The target was glutaredoxin 1 from Alphaproteobacteria: MYDIYTRPNCVWCVRAKDLLSRKGIKFNDLDITNDDLRNDLKSKAPGIKTIPQIFMNGKRIGDYNDLVEHLKITNKI

The starting binder was a nanobody (VHH): QVQLVESGGALVQPGGSLRLSCAASGFTFNAVALRWYRQAPGKEREWVAGMFIEFGLTSYEDSVKGRFTISRDDARNTVYLQMNSLKPEDTAVYYCNVKSASEYWGQGTQVTVSS

Here is the predicted structure of the unmutated complex.
Amino acid sequence: MYDIYTRPNCVWCVRAKDLLSRKGIKFNDLDITNDDLRNDLKSKAPGIKTIPQIFMNGKRIGDYNDLVEHLKITNKI
Amino acid sequence: QVQLVESGGALVQPGGSLRLSCAASGFTFNAVALRWYRQAPGKEREWVAGMFIEFGLTSYEDSVKGRFTISRDDARNTVYLQMNSLKPEDTAVYYCNVKSASEYWGQGTQVTVSS
């Protein structure tokens, strides 16, 4: 299961979600305007300053470019 | 503060082998991905090999597949690139790259493959 930490008005968040949606890959949209989700992200990825951040089954993939690389390696795109 | 120091670059003959090391300090297990890049004279830096740490997924540029192996030693906080069957076109400065909260680069180590 993919988890995407997002925020409003984020072009790369939209692109990440679109990438997964076009391939029929399920994901959770975790909007960090919710304080609990923001704190959860900070706990999982200390020092992170950019959005989106993508995880798969609790393991960190990284940003959009890392997601693209990971999907290519795993033959999902 | 993260610091990366590459070592192991040398002059070797075609067909030879080298093992590059990248010692990381200032962090332990927050790294997401490990990558090796290289830059030949007059060329842009190109990706060579990568690893997504938590997934154990490795990948390689086509020209090095079967010859190069990326690995890591968690106890030593060190990344390796084993290079076998070296060719003159592998001549380059090799850079270690670590992705964590930020992206970090080493200063590079020179590999020269020549008769």
């Amino acid at each position: 299961m993919y988890d995407i930490y997002t925020r409003p008005n984020c072009v790369w968040c939209v692109r990440a979600k679109d990438l997964l949606s076009r391939k029929g890959i399920k994901f959770n949209d975790l909007d960090i305007t919710n304080d609990d989700l923001r704190n959860d992200l900070k706990s999982k990825a200390p020092g992170i300053k950019t959005i989106p951040q993508i995880f798969m089954n609790g393991k960190r993939i990284g940003d959009y470019n890392d997601l693209v690389e990971h999907l290519k390696i795993t033959n999902k795109i | 503060q993260v610091q990366l120091v590459e070592s192991g670059g040398a002059l070797v003959q075609p067909g030879g082998s080298l093992r590059l090391s990248c010692a990381a300090s200032g962090f332990t297990f927050n790294a997401v991905a490990l990558r090796w890049y290289r830059q030949a004279p007059g060329k842009e830096r190109e990706w060579v090999a990568g690893m997504f740490i938590e997934f154990g997924l490795t990948s390689y540029e086509d020209s090095v597949k079967g010859r190069f192996t990326i690995s890591r030693d968690d106890a030593r906080n060190t990344v390796y690139l084993q290079m076998n069957s070296l060719k003159p076109e592998d001549t380059a400065v090799y850079y270690c790259n670590v992705k964590s909260a930020s992206e970090y680069w080493g200063q590079g180590t020179q590999v020269t493959v020549s008769s």

Residues are numbered sequentially along each chain, not by an antibody scheme. All structures and outcomes here were computed from models of the binding interface, and none was measured.

The site joined the target's strand residues Met56, Lys59, Arg60 and Ile61 to a helix bearing Asp66, Glu69, His70, Ile73 and Thr74, with Asp63 and Gly47 in nearby loops. At the start, the binder's CDR2 laid Phe52, Phe55, Leu57 and Ser59 across this surface, while Glu54 hydrogen bonded to the backbone of target Arg60. In CDR1, Val32 rested on the strand and Arg35 paired with target Asp66 and Glu69. In CDR3, Lys99 paired with target Asp63 and Asp66, and Ala101 met target Gly47.

## Round 1

Thr58→Phe/Ala101→Arg made a much poorer predicted binder than the starting design, which remained the running best. In CDR2, position 58 only grazed target Ile73 with either side chain. In CDR3, the small Ala101 had fitted against target Gly47, whereas arginine merely brushed Gly47 and Ile48. A long, charged side chain may have suited this loop badly, although the two mutations were not separated.

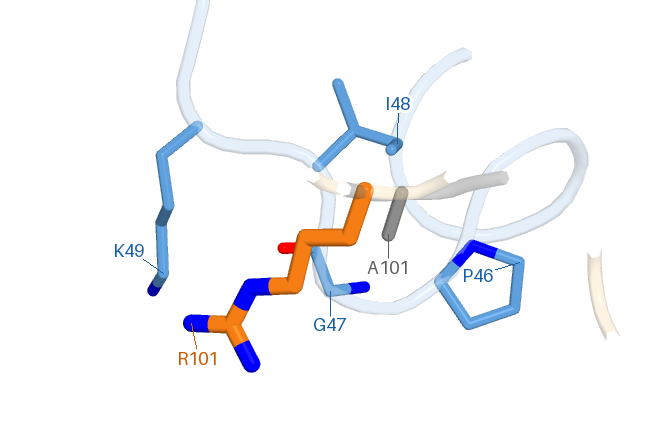
Ala101→Arg near target Gly47 and Ile48, with the old side chain in gray, the new one in orange and target residues in blue. These views use one predicted model apiece and draw its polar contacts as dashes; the text goes by what most predictions agree on, which may be fewer bonds.

## Round 2

With Val32→Ile/Phe52→Ile/Leu57→Phe, the nanobody was a far poorer predicted binder and could not be placed reliably on the target. Binder Phe52 had spanned target Ile61 and the helix from Asp66 to Ile73, with Val32 on the strand and Leu57 farther along the helix. All three replacements were hydrophobic, which suggests that shape mattered as well as greasiness.

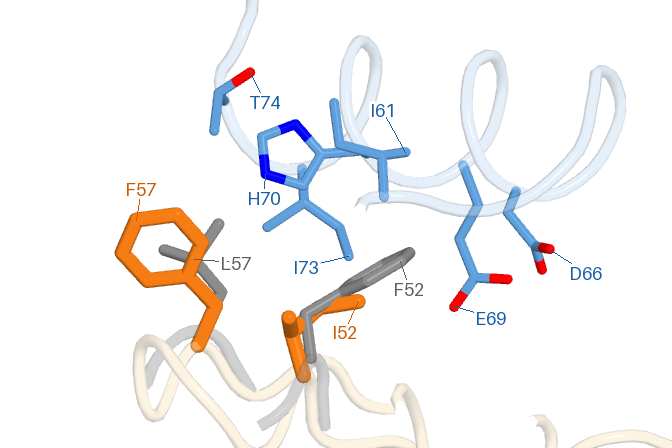
Phe52→Ile/Leu57→Phe overlaid on the earlier pose, with target Ile61, His70, Ile73 and Thr74.

## Round 3

Thr58→Tyr gave a comparable predicted binder and was not kept. Like threonine, tyrosine hardly reached target Ile73. This tolerance of an aromatic ring points to Arg101 as the likelier source of the loss in round 1.

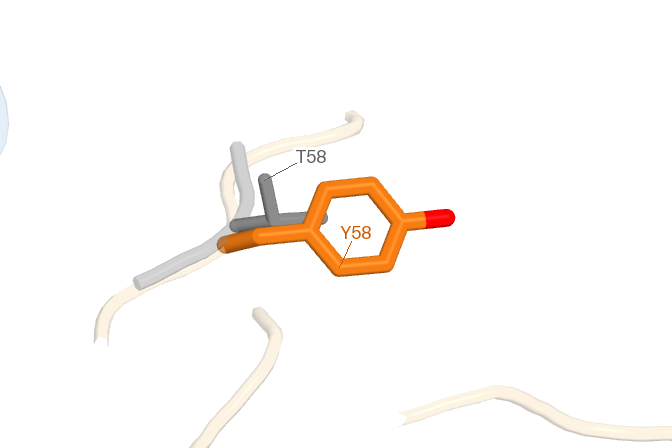
Thr58→Tyr, with no target residue near enough to be drawn.

## Round 4

Phe55→Tyr produced a much poorer predicted binder, with no dependable model of the complex. The original CDR2 ring had nestled among target Met56, Lys59, Ile61 and His70. Tyrosine adds only a hydroxyl, so this largely nonpolar spot probably lacked either room or a hydrogen bonding partner for it.

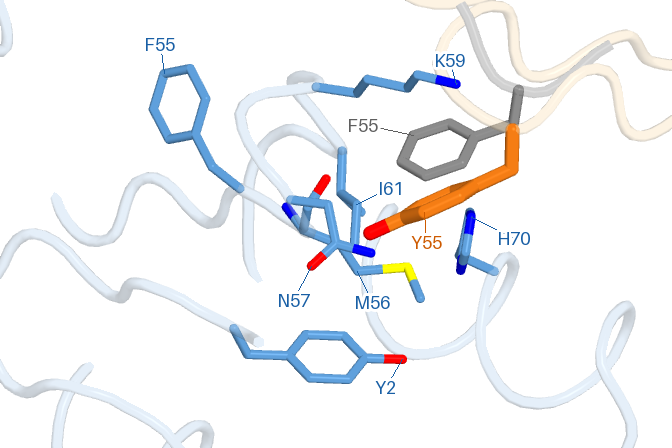
Phe55→Tyr overlaid on the earlier pose, among target Met56, Lys59, Ile61 and His70.

## Round 5

The Phe52→Tyr/Ser100→Arg variant was a far poorer predicted binder, and its placement was uncertain. Binder Phe52 had sat centrally between strand and helix, while Ser100 in CDR3 had only skimmed target Ile48 and Arg60. A crowded hydroxyl at 52 or a positive charge beside target Arg60 could each explain the loss.

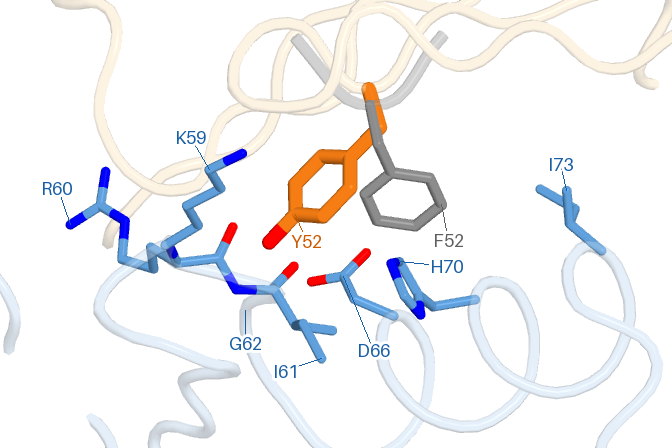
Phe52→Tyr overlaid on the earlier pose, with target Ile61, Asp66, His70 and Ile73.

## Round 6

Phe55→Met left the nanobody a much poorer predicted binder. Methionine still reached target Met56 and His70 but gave up Lys59 and Ile61. Other contacts shifted too, with binder Leu57 leaving target His70 and binder Ala101 leaving target Gly47. Taken with round 4, this suggests a need for a broad, nonpolar ring that a slender, flexible chain could not meet.

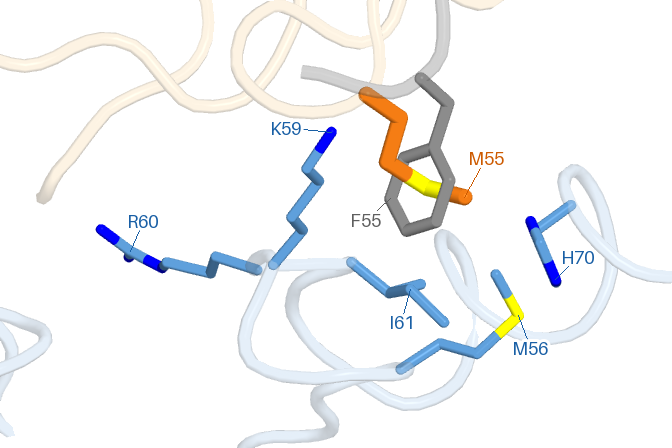
Phe55→Met with target Met56, Lys59, Ile61 and His70.

## Round 7

Asn30→Arg/Leu57→His/Lys99→Trp yielded a far poorer predicted binder that lacked a reliable pose. Tryptophan could not replace the salt bridges from binder Lys99 to target Asp63 and Asp66. Histidine put a polar ring where leucine had covered the target helix, and arginine added positive charge to CDR1 near target Arg60. Any of these may have contributed.

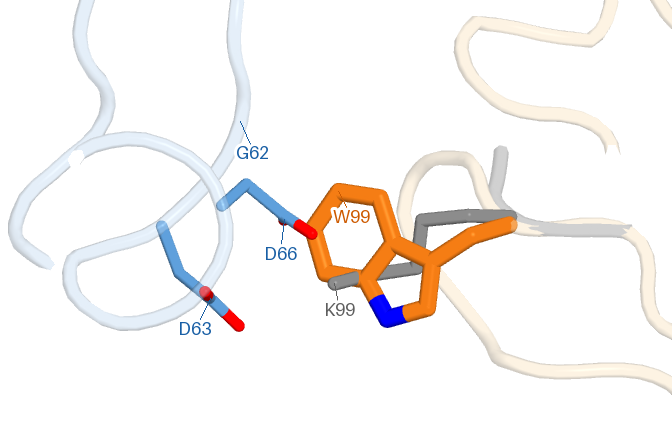
Lys99→Trp overlaid on the earlier pose, beside target Gly62, Asp63 and Asp66.

## Round 8

Val32→Asn made a better predicted binder and became the running best. Asparagine preserved valine's packing against target Arg60 and Ile61 and added hydrogen bonds to the Ile61 backbone and to Asp66. Elsewhere, binder Asn30 gained a hydrogen bond to the backbone of target Pro46, while binder Ala101 loosened from target Gly47. The amide probably helped by satisfying polar groups that valine could not.

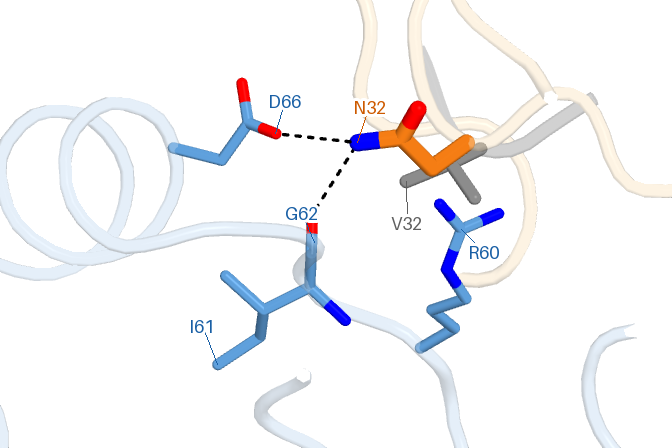
Val32→Asn with target Arg60, Ile61, Gly62 and Asp66.

## Round 9

After Asn30→Glu/Ser100→Tyr/Ala101→Gly, the design was about as good a predicted binder as the running best, which stayed in place. Binder Tyr100 spread over target Ala45, Pro46, Ile48 and Arg60 and hydrogen bonded to the Pro46 backbone. Binder Glu30 lost asparagine's bond to that same backbone, and Gly101 scarcely met the target. Gains and losses may have cancelled.

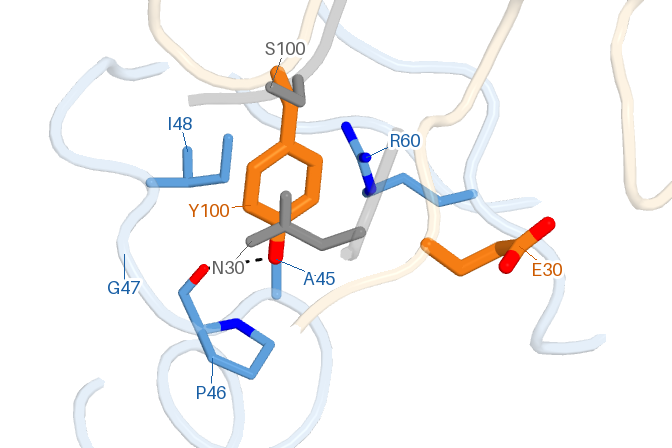
Ser100→Tyr/Asn30→Glu with target Ala45, Pro46, Ile48 and Arg60.

## Round 10

Arg35→Phe/Phe52→Asn resulted in a much poorer predicted binder whose position on the target was unresolved. The first mutation removed the CDR1 charge that had paired with the acidic side of the target helix. The second replaced the broad central ring with a small amide. Either loss could have been costly.

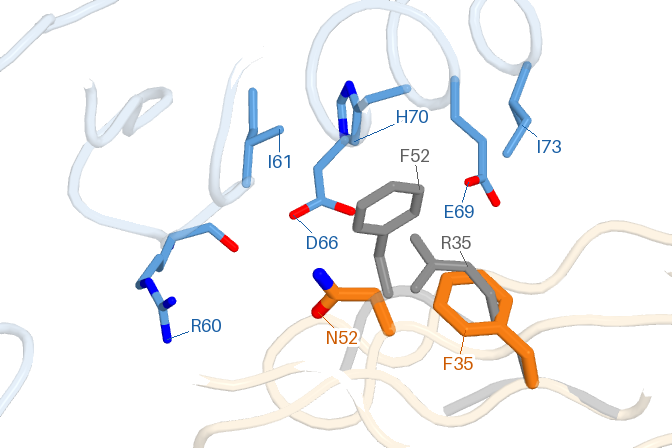
Arg35→Phe/Phe52→Asn overlaid on the earlier pose, with target Ile61, Asp66, Glu69 and His70.

## Round 11

Glu54→Tyr gave a poorer predicted binder. The new CDR2 side chain still lay against target Lys59, but glutamate's hydrogen bond to the backbone of target Arg60 was gone. These contacts do not settle the cause, since the bulky ring may itself have fitted badly beside the strand.

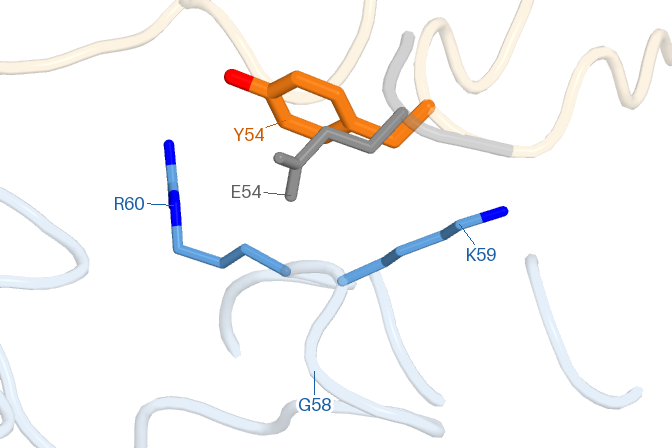
Glu54→Tyr beside target Gly58, Lys59 and Arg60.

## Round 12

Asn32→Glu turned the running best into a far poorer predicted binder with no trustworthy pose, and was discarded. Asparagine had hydrogen bonded to target Asp66 and the Ile61 backbone. Glutamate is longer, normally cannot donate a hydrogen bond from its side chain, and was probably repelled by Asp66.

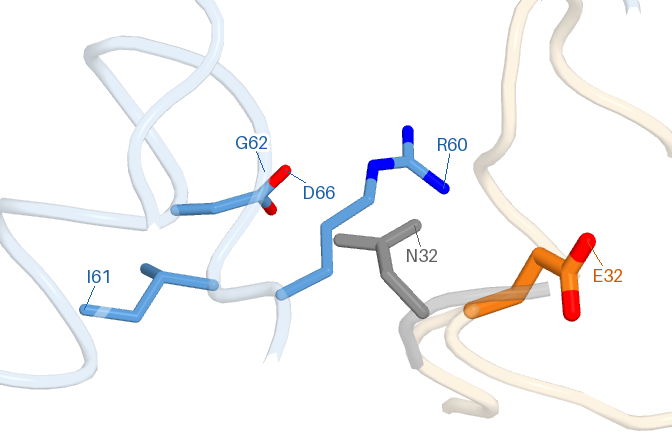
Asn32→Glu overlaid on the earlier pose, with target Arg60, Ile61 and Asp66.

## Round 13

Asn32→Tyr/Phe52→Arg was roughly level with the running best as a predicted binder and was not adopted. Binder Tyr32 lay along target Arg60, Ile61 and Gly62 and kept a hydrogen bond to Asp66. Binder Arg52 traded ring packing for hydrogen bonds to the backbones of target Ile61 and Asp66 and a salt bridge with Glu69. Elsewhere in the binder, Asn30 lost its hydrogen bonds while Ser100 gained one to target Arg60. Polar contacts could apparently stand in for the ring at 52, at least alongside Tyr32.

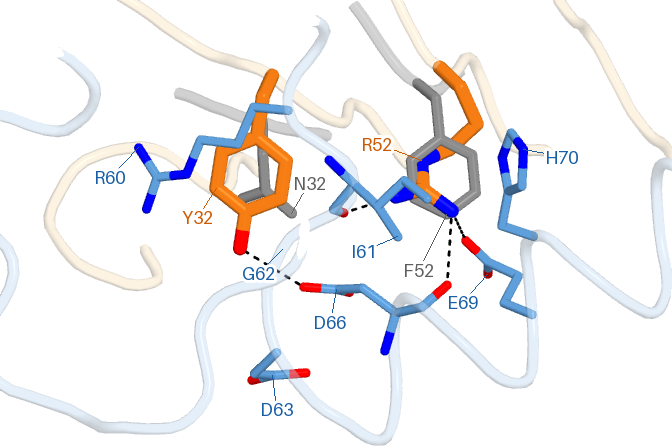
Asn32→Tyr/Phe52→Arg with target Arg60, Ile61, Asp66 and Glu69.

## Round 14

With Ser59→Phe, the design was a much poorer predicted binder and found no convincing pose. The small CDR2 serine had sat directly against target Ile73. Although a ring would match isoleucine chemically, there was probably too little space for it beside the helix.

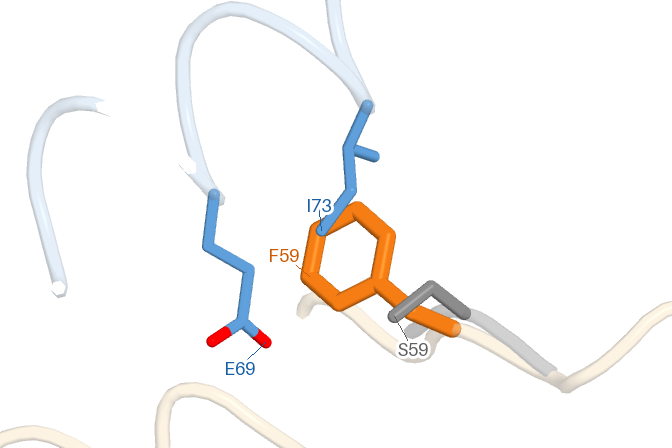
Ser59→Phe overlaid on the earlier pose, next to target Glu69 and Ile73.

## Round 15

Ala31→Pro/Ala33→Leu/Ser100→Tyr produced a better predicted binder, and all three mutations joined Asn32 in the running best. Where serine had made only glancing contact, Tyr100 leaned on target Pro46 and Ile48, hydrogen bonded to the Pro46 backbone, and used its own backbone to bond to target Arg60. In CDR1, Pro31 made no lasting contact and Leu33 just brushed target Asp66 and Glu69. Binder Phe29 also settled against target Pro46, while Asn30 lost its hydrogen bonds. Tyr100 made the most visible change, but it had brought no net gain with other partners in round 9, so the CDR1 mutations may share the credit.

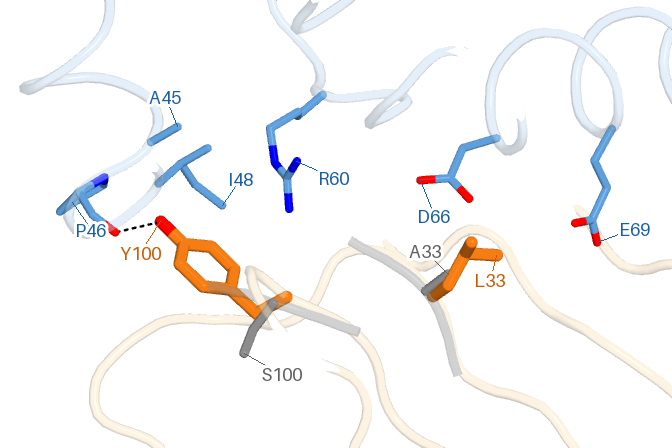
Ser100→Tyr/Ala33→Leu with target Pro46, Ile48, Arg60, Asp66 and Glu69.

## Round 16

Ile53→Val/Glu54→Ala made a better predicted binder and was carried forward. Position 53 had no consistent target contact before or after. Ala54 stayed against target Lys59 and lost the hydrogen bond to the backbone of target Arg60, so the contacts do not explain the gain. Smaller side chains may have let CDR2 settle more easily. Because the bond was dispensable here, bulk seems the likelier problem in round 11.

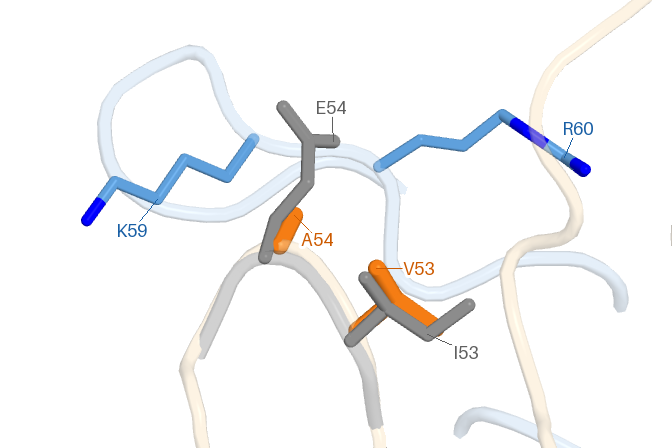
Ile53→Val/Glu54→Ala near target Lys59 and Arg60.

## Round 17

Lys99→Met led to a far poorer predicted binder that could not be positioned with confidence. The CDR3 lysine had formed salt bridges with target Asp63 and Asp66. Methionine is similar in length but uncharged, which suggests that the positive charge was what mattered.

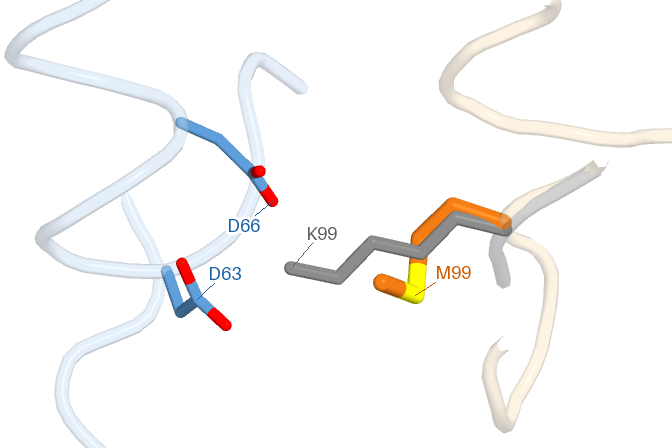
Lys99→Met overlaid on the earlier pose, beside target Asp63 and Asp66.

## The resulting design

The overall best came from round 16: QVQLVESGGALVQPGGSLRLSCAASGFTFNPNLLRWYRQAPGKEREWVAGMFVAFGLTSYEDSVKGRFTISRDDARNTVYLQMNSLKPEDTAVYYCNVKYASEYWGQGTQVTVSS

It carried Ala31→Pro/Val32→Asn/Ala33→Leu/Ile53→Val/Glu54→Ala/Ser100→Tyr and was a much better predicted binder than the start, with a confidently modelled interface.

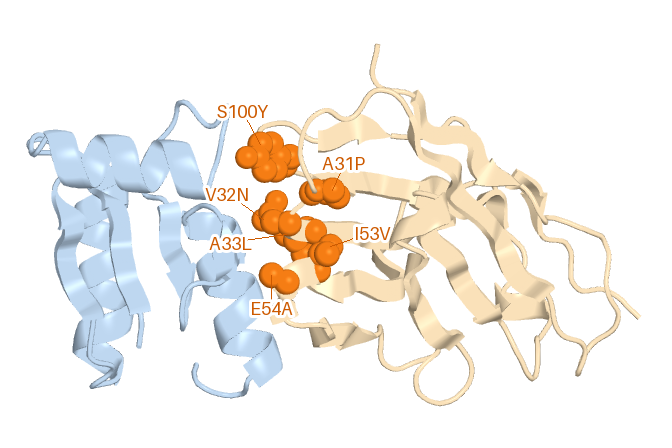
The whole final complex, with the target in pale blue, the binder in pale orange and side chains changed from the start as orange spheres.

## What this target wants

The predictions favored a nonpolar CDR2 face across the target's strand and helix, with binder Phe55 against target Met56 and Ile61, Phe52 in the centre and Leu57 over target Ile73. Arginine at 52 was tolerated in company with Tyr32. Beside this face, they favored positive charge toward the target's acids, most clearly binder Lys99 against Asp63 and Asp66, and probably Arg35 against Glu69. Binder position 32 did best with asparagine, a neutral hydrogen bond donor. Tyr100 over the target's Pro46 loop and a small residue at 54 were also favored, each as part of a group of mutations.

The predictions disfavored removing the charge at binder position 99, placing an acid at 32, replacing Phe55 even with tyrosine or methionine, and adding bulk at 54, 59 or probably 101.